Target (L,D-transpeptidase, bacterial): MDYETQEPQGTIVVDARHRFLYHVGGKGKATRYGTSVGKAGKTWSGEAVIGRMAKWPVWVPTPEHLAEIPNLAKHIHGMPGGPSNPMGARALYLYQGDVDTVYRIHGTHDIKLIGRTATAGCFGLLNIDVIHLYDQVEIGTRVVVLPP

Starting nanobody: EVQLVESGGGLVQAGDSLRLSCTASGRNISVVVSAWFRQAPGKEREFVSVIIWDVGKIDYADSVRGRFSISADSAKNTVYLQMNSLKPEDTAVYYCAVYVLDRRSGGQVPYSSVHWGQGTQVTVSS

A model of the two together, with the target as the first chain:
Amino acid sequence: MDYETQEPQGTIVVDARHRFLYHVGGKGKATRYGTSVGKAGKTWSGEAVIGRMAKWPVWVPTPEHLAEIPNLAKHIHGMPGGPSNPMGARALYLYQGDVDTVYRIHGTHDIKLIGRTATAGCFGLLNIDVIHLYDQVEIGTRVVVLPP
Amino acid sequence: EVQLVESGGGLVQAGDSLRLSCTASGRNISVVVSAWFRQAPGKEREFVSVIIWDVGKIDYADSVRGRFSISADSAKNTVYLQMNSLKPEDTAVYYCAVYVLDRRSGGQVPYSSVHWGQGTQVTVSS
Repeated sequence: MDYETQEPQGTIVVDARHRFLYHVGGKGKATRYGTSVGKAGKTWSGEAVIGRMAKWPVWVPTPEHLAEIPNLAKHIHGMPGGPSNPMGARALYLYQGDVDTVYRIHGTHDIKLIGRTATAGCFGLLNIDVIHLYDQVEIGTRVVVLPP
Repeated sequence: EVQLVESGGGLVQAGDSLRLSCTASGRNISVVVSAWFRQAPGKEREFVSVIIWDVGKIDYADSVRGRFSISADSAKNTVYLQMNSLKPEDTAVYYCAVYVLDRRSGGQVPYSSVHWGQGTQVTVSS
């Protein structure tokens, strides 16, 4: 789609306010994906890079998940990837320098979350969308999260 | 950087009690969840207990329910595991895991990360 930005080609731009994620292409174009935004994702803006990528990622529950369902603590060493894993088919891990921000762009099986604010997770895409994005990006890809 | 110091392990006889502790230290840290895991030789690390500090919710693995008790002292950033009626099957290296609020993003997003202790050996002889 047409998308005018100052960001270089290859940059991921997360528009958490409108719940879209853009992968900037050349010539004023970008690929737009619908995204869910977790509570933490609504309060953060800034710049990062992809520091790690995973297919069928291991999931570690957040404190918010544990406050609601303490039994998830059995997974804090990592839930294996799979159909029940809330990170879905792919994850892109956001870093600032060598520091893991703990922000993720990841898949989801729950289509109802796309375009909405979710209580958990950072930036979720449908699995088909995150697979498509994953195949277009690499470690070191610039990520900008716009102010809300 | 977060540092975890576990203590209280040792060699005891079946039926005895032990109390493990795990203290978190570091600059500008807040512990929000603590858990205990254990790993016997040749086995995978398994969940023992969790406490969610803010809401006071607690859970236990079925194998220890009724014998073990988890508690926390927020003033000391310390979690405890009181282990009563110990059995030889409880022999393992016990690890604490803590969720700590990370303030390196300028405090704008207090997202937590999980930190693991180095473990303390508990050996229960028959």

Residues are numbered sequentially along each chain, without an antibody numbering scheme. The site comprised a helical stretch of the target from Pro63 to Lys74, its flanking loops, and a patch around Trp44, Val102 and Tyr103. The binder's CDR1, CDR2 and framework aromatics lay along the helical stretch and adjoining loop, while CDR3 reached both regions. All structures and binding changes were computed, and none was measured in the laboratory.

## Trial 1: I52S, S105G, V109K

Binder Ile52 in CDR2 rested on target Leu66, Ala67 and Pro70. In CDR3, Ser105 had no stable contact, and Val109 lay against target Trp44 and Tyr103. All told, the variant was predicted to bind far more weakly. It could not be placed reliably on the target, plausibly because two hydrophobic contacts had become polar. The starting design remained the incumbent.

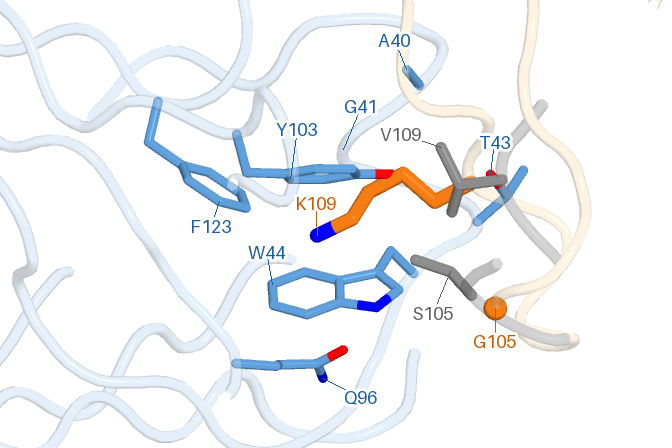
V109K and S105G, overlaid on the earlier pose near target Trp44 and Tyr103, with old side chains gray, new ones orange and target residues blue. Dashes in these pictures mark polar contacts in a single prediction; the text follows the consensus of the predictions, so the two can differ.

## Trial 2: Y99N, Q108N, V114I

In CDR3, Tyr99 hydrogen-bonded to the backbone of target Pro61 and contacted Pro61, Thr62, Pro63, Leu66 and Ile76. Binder Gln108 grazed target Trp44 and Ser45, and binder Val114 grazed target Val60. For predicted binding, these swaps were severely detrimental and were dropped. No dependable pose emerged. A short, polar asparagine may have suited the largely nonpolar surroundings of position 99 poorly.

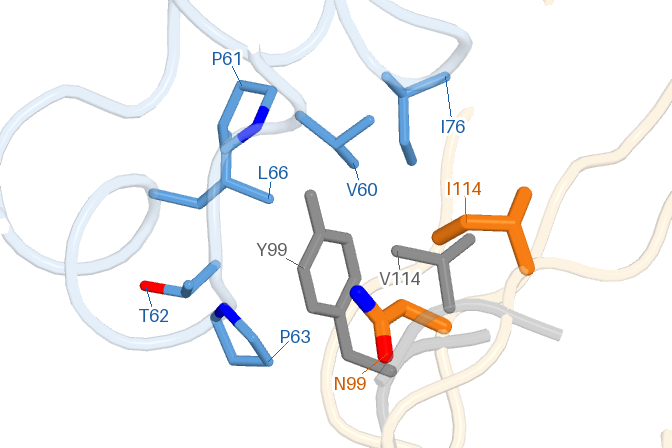
Y99N and V114I near target Val60, Pro61, Pro63 and Ile76.

## Trial 3: R104E, Y111L

Binder Arg104 had no consistent partner, while binder Tyr111 touched target Val102. The variant was classified as affinity-neutral in the prediction, and the incumbent stood. Glu104 also found no partner, and Leu111 met target Val99 instead. Trading one hydrophobic contact for another may have cost little.

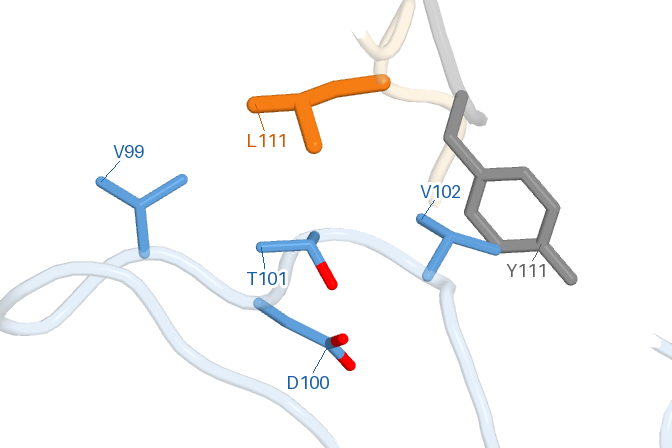
Y111L beside target Val99 and Val102, with the old binder overlaid on the new pose.

## Trial 4: A35D, S112P

Ala35 in CDR1 brushed target Ile76, and Ser112 in CDR3 sat against target Pro63. The variant was expected to bind much worse and was set aside. Its position on the target was uncertain. Aspartate may have brought an unpaired charge beside a hydrophobic residue, or proline may have distorted CDR3.

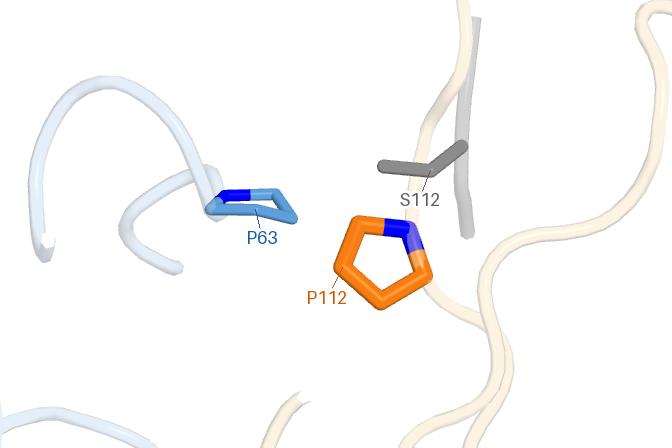
S112P next to target Pro63.

## Trial 5: V33I, V50S, K57V

Binder Val33 contacted target Pro63 and Leu66, and binder Val50 touched target Ala73. Binder Lys57 lay over target Pro70 and hydrogen-bonded to the Ala67 backbone. Introducing the swaps sharply decreased predicted affinity, so none was kept. No convincing complex was obtained. Valine could not supply the lysine's hydrogen bond, serine offered less nonpolar surface, and isoleucine may have crowded the helix; any of these could have mattered.

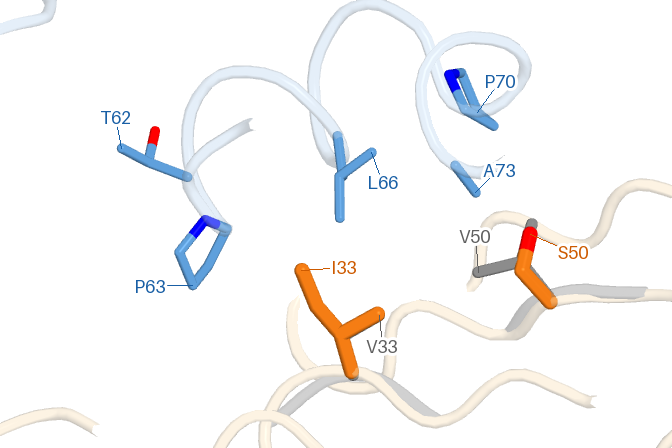
V33I and V50S, overlaid on the earlier pose near target Pro63, Leu66 and Ala73.

## Trial 6: I52T, A97V, S105R

Binder Ile52 covered target Leu66, Ala67 and Pro70, binder Ala97 only skimmed target Ile76, and binder Ser105 had no regular partner. Overall, modelled binding was far weaker, and the incumbent was retained. The pose was unresolved. Both serine and threonine at position 52 had now accompanied large losses, suggesting a need for hydrophobic bulk there, although neither was tested alone.

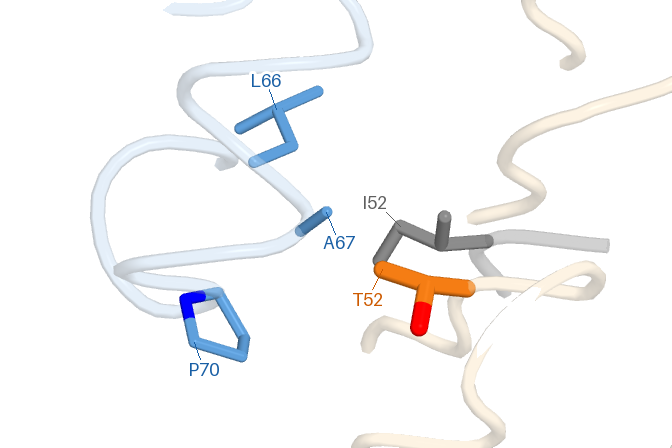
I52T facing target Leu66, Ala67 and Pro70.

## Trial 7: G107I, S112Y

In CDR3, Gly107 made no lasting contact, and Ser112 touched target Pro63. As far as predicted binding went, the pair was beneficial, and the variant became the incumbent. Ile107 reached target Val99, Tyr112 kept the Pro63 contact, and binder Asp59 gained one with target Pro70. Both swaps added nonpolar surface, and aromatic rings pack well against proline, so either could have contributed.

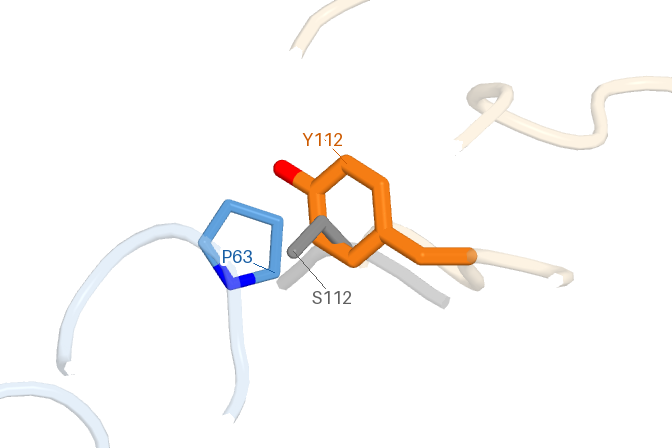
S112Y beside target Pro63.

## Trial 8: Y99F, I107N, Y112I

Binder Tyr99 held its hydrogen bond to target Pro61 amid broad packing, binder Ile107 touched target Val99, and binder Tyr112 touched target Pro63. The variant was predicted to bind much worse and was discarded. Phe99 preserved most of the packing without the hydrogen bond, Asn107 had no stable partner, and Ile112 still met Pro63. Binder Asp59 lost target Pro70. Replacing both recently added side chains may have mattered as much as removing the hydroxyl at 99.

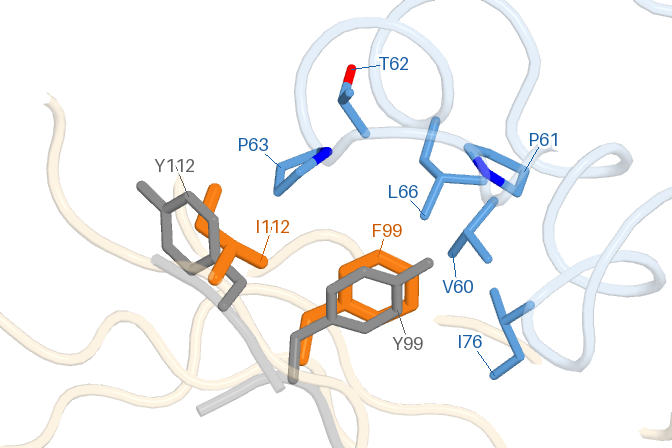
Y99F and Y112I near target Pro61, Pro63, Leu66 and Ile76.

## Trial 9: D59Y, Y99H, Y111F

Asp59 in CDR2 touched target Pro70. Binder Tyr99 spanned target Pro61 to Pro63, Leu66 and Ile76, and binder Tyr111 met target Asp100 and Val102. The prediction classed the variant as affinity-reducing, leaving the incumbent in place. His99 kept only Ile76, hydrogen-bonding to its backbone, and Phe111 kept only Val102. Tyr59 contacted Pro70 and Asn71. Binder Val109 gained target Val102, but binder Val50 and Ile52 lost Pro70, suggesting a loosened grip on the helix.

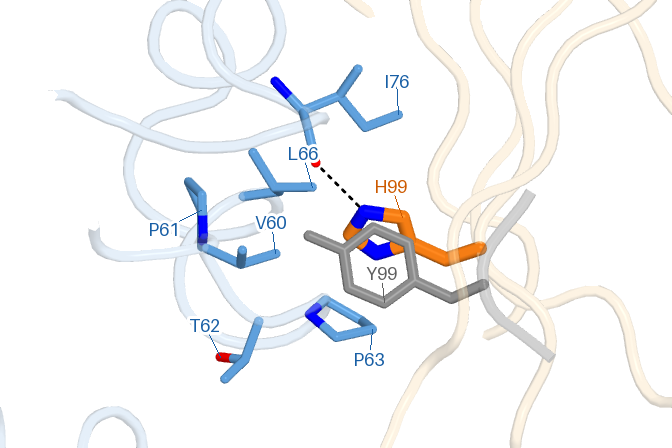
Y99H among target Pro61, Pro63, Leu66 and Ile76.

## Trial 10: L101K, Q108P

Neither Leu101 nor Gln108 in CDR3 touched the target consistently. The variant was computed to bind better and became the incumbent. Lys101 made no steady contact, whereas Pro108 settled against target Trp44. Binder Ile107, Val109 and Tyr112 gained contacts with target Thr101, Val102 and Glu64, respectively. Proline may have both complemented the tryptophan ring and stiffened the loop, though its effect was not isolated.

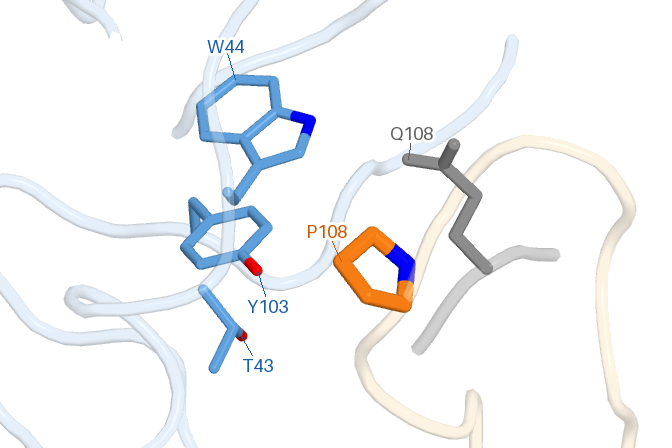
Q108P near target Trp44 and Tyr103, with the old binder overlaid on the new pose.

## Trial 11: Y99M, S105P

Binder Tyr99 retained its Pro61 hydrogen bond and wide packing on the target, while binder Ser105 had no fixed partner. Introducing these swaps left predicted affinity essentially unchanged, and they were not adopted. Met99 touched only target Pro63, and Pro105 found no partner. Binder Ile52 lost target Pro70, and binder Tyr112 lost its packing and hydrogen bond with target Glu64. The contacts did not explain this tolerance, but the tyrosine at 99 appeared dispensable.

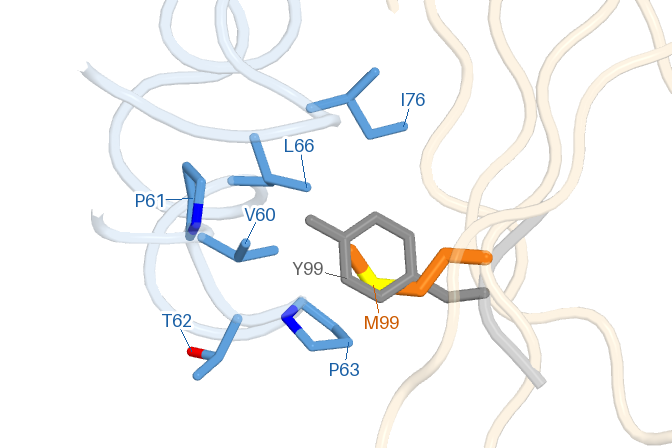
Y99M near target Pro61, Pro63 and Leu66.

## Trial 12: I58T, I107F

Ile58 in CDR2 had no stable contact, and Ile107 in CDR3 rested on target Thr101. On balance, the variant was expected to bind no differently, so the incumbent stayed. Thr58 remained unengaged, while Phe107 spread across target Gln96, Val99 and Thr101. This partly polar patch seemed to accept a larger hydrophobic group without rewarding it.

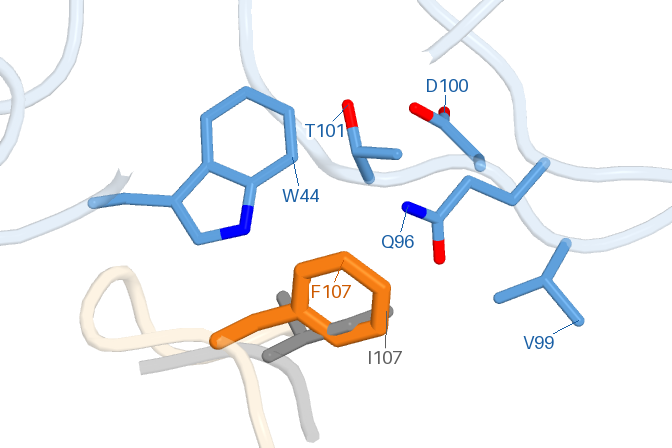
I107F beside target Gln96, Val99 and Thr101.

## Trial 13: V33I, Y111K

Val33 in CDR1 lay against target Pro63 and Leu66, and Tyr111 in CDR3 against target Asp100 and Val102. The pair was strongly detrimental to modelled binding and was dropped. Ile33 kept both partners, Lys111 kept only Val102, and binder Tyr112 stopped packing against target Glu64. Since leucine had been tolerated at 111, the charge was one suspect. However, V33I had also accompanied the large loss in trial 5.

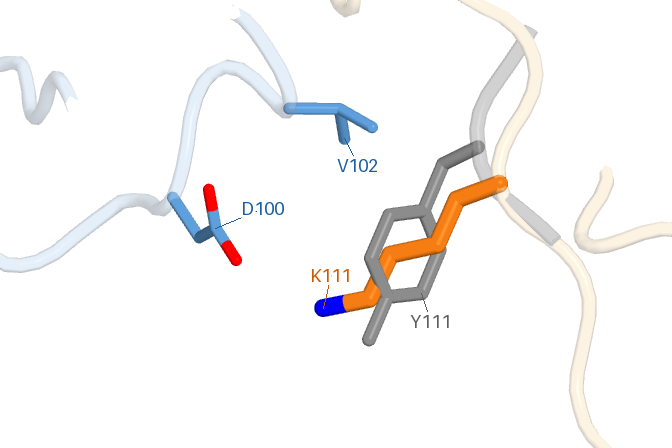
Y111K near target Asp100 and Val102.

## Trial 14: V109T, Y112K

Binder Val109 nestled among target Ala40, Val102 and Tyr103. Binder Tyr112 contacted target Pro63 and Glu64, hydrogen-bonding to the latter. The computed classification was affinity-reducing, and the incumbent was kept. Thr109 exchanged its packing for a hydrogen bond to the target Thr101 backbone, while Lys112 retained Pro63 and formed a salt bridge with Glu64. These polar interactions apparently failed to repay the lost hydrophobic contact.

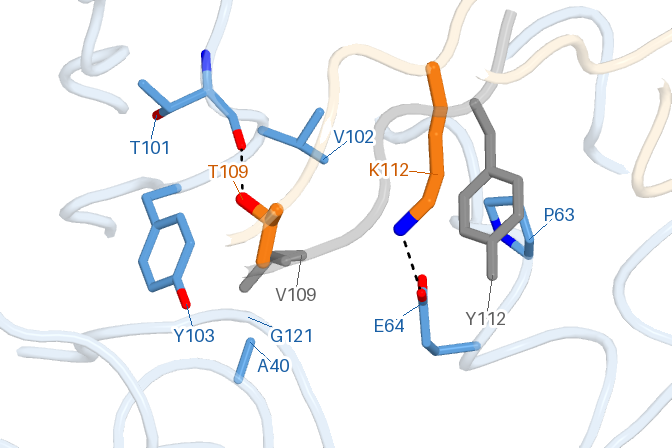
V109T and Y112K near target Thr101, Val102, Tyr103, Pro63 and Glu64.

## Trial 15: V32A, Y99M, V109L

Val32 in CDR1 touched target Pro63, binder Tyr99 was hydrogen-bonded to target Pro61 and packed widely around it, and binder Val109 contacted target Ala40, Val102 and Tyr103. The variant was predicted to bind better and became the incumbent. Ala32 and Met99 each touched only Pro63, and Leu109 kept all three partners. Binder Ile52 again lost target Pro70, and binder Tyr112 lost target Glu64. Because Y99M had appeared in a neutral variant, fuller packing by leucine or extra room from alanine seemed likelier explanations, though neither was isolated.

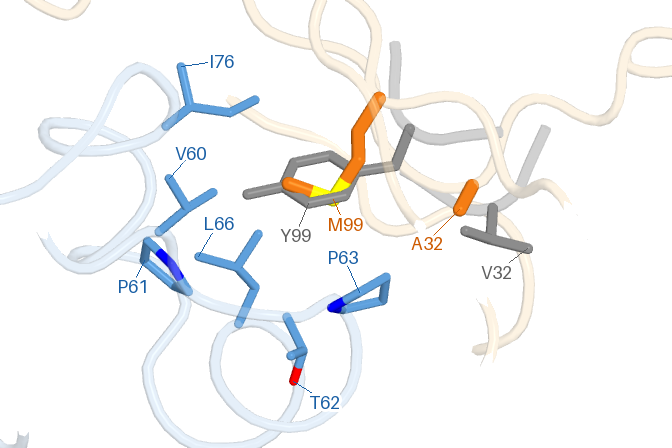
Y99M and V32A near target Pro61, Pro63 and Leu66.

## Final design and site preferences

The best design carried V32A, Y99M, L101K, G107I, Q108P, V109L and S112Y. Its predicted binding far exceeded that of the start, with moderate confidence in the modelled interface.

Final sequence: EVQLVESGGGLVQAGDSLRLSCTASGRNISVAVSAWFRQAPGKEREFVSVIIWDVGKIDYADSVRGRFSISADSAKNTVYLQMNSLKPEDTAVYYCAVMVKDRRSGIPLPYYSVHWGQGTQVTVSS

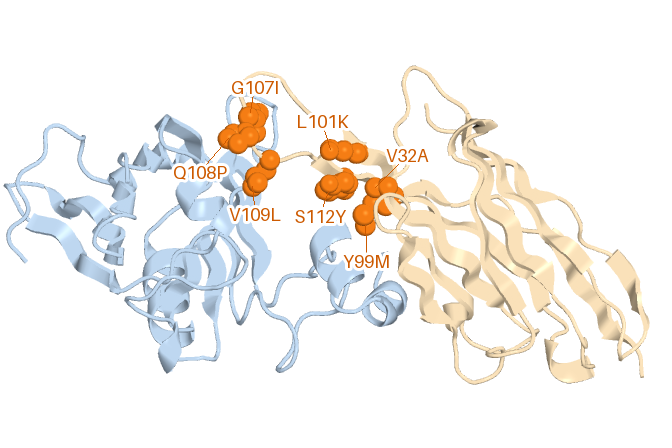
The final complex, with the target pale blue, the binder pale orange and side chains differing from the start as orange spheres.

The predictions favored largely hydrophobic coverage of two target regions. Along the helical stretch, binder Ala32, Val33, Met99 and Tyr112 surrounded target Pro63, and binder Val50 and Ile52 covered target Leu66, Ala67, Pro70 and Ala73. Binder Lys57 and Asp59 added hydrogen bonds to the target backbone. Framework Phe37, Phe47 and Trp116, never varied, covered target Ala73, Lys74 and Ile76.

At the second region, the predictions favored isoleucine or phenylalanine at binder position 107 near target Val99 and Thr101, proline at 108 against target Trp44, and leucine or valine at 109 against target Ala40, Val102 and Tyr103. Position 111 accepted tyrosine or leucine.

Because swaps came in groups, the cautions remain inferences. The predictions disfavored variants with polar or charged replacements at binder positions 50, 52, 99, 107, 109 and 111, isoleucine at 33, or proline at 112. Preserving nonpolar packing appeared to matter more than adding hydrogen bonds or salt bridges.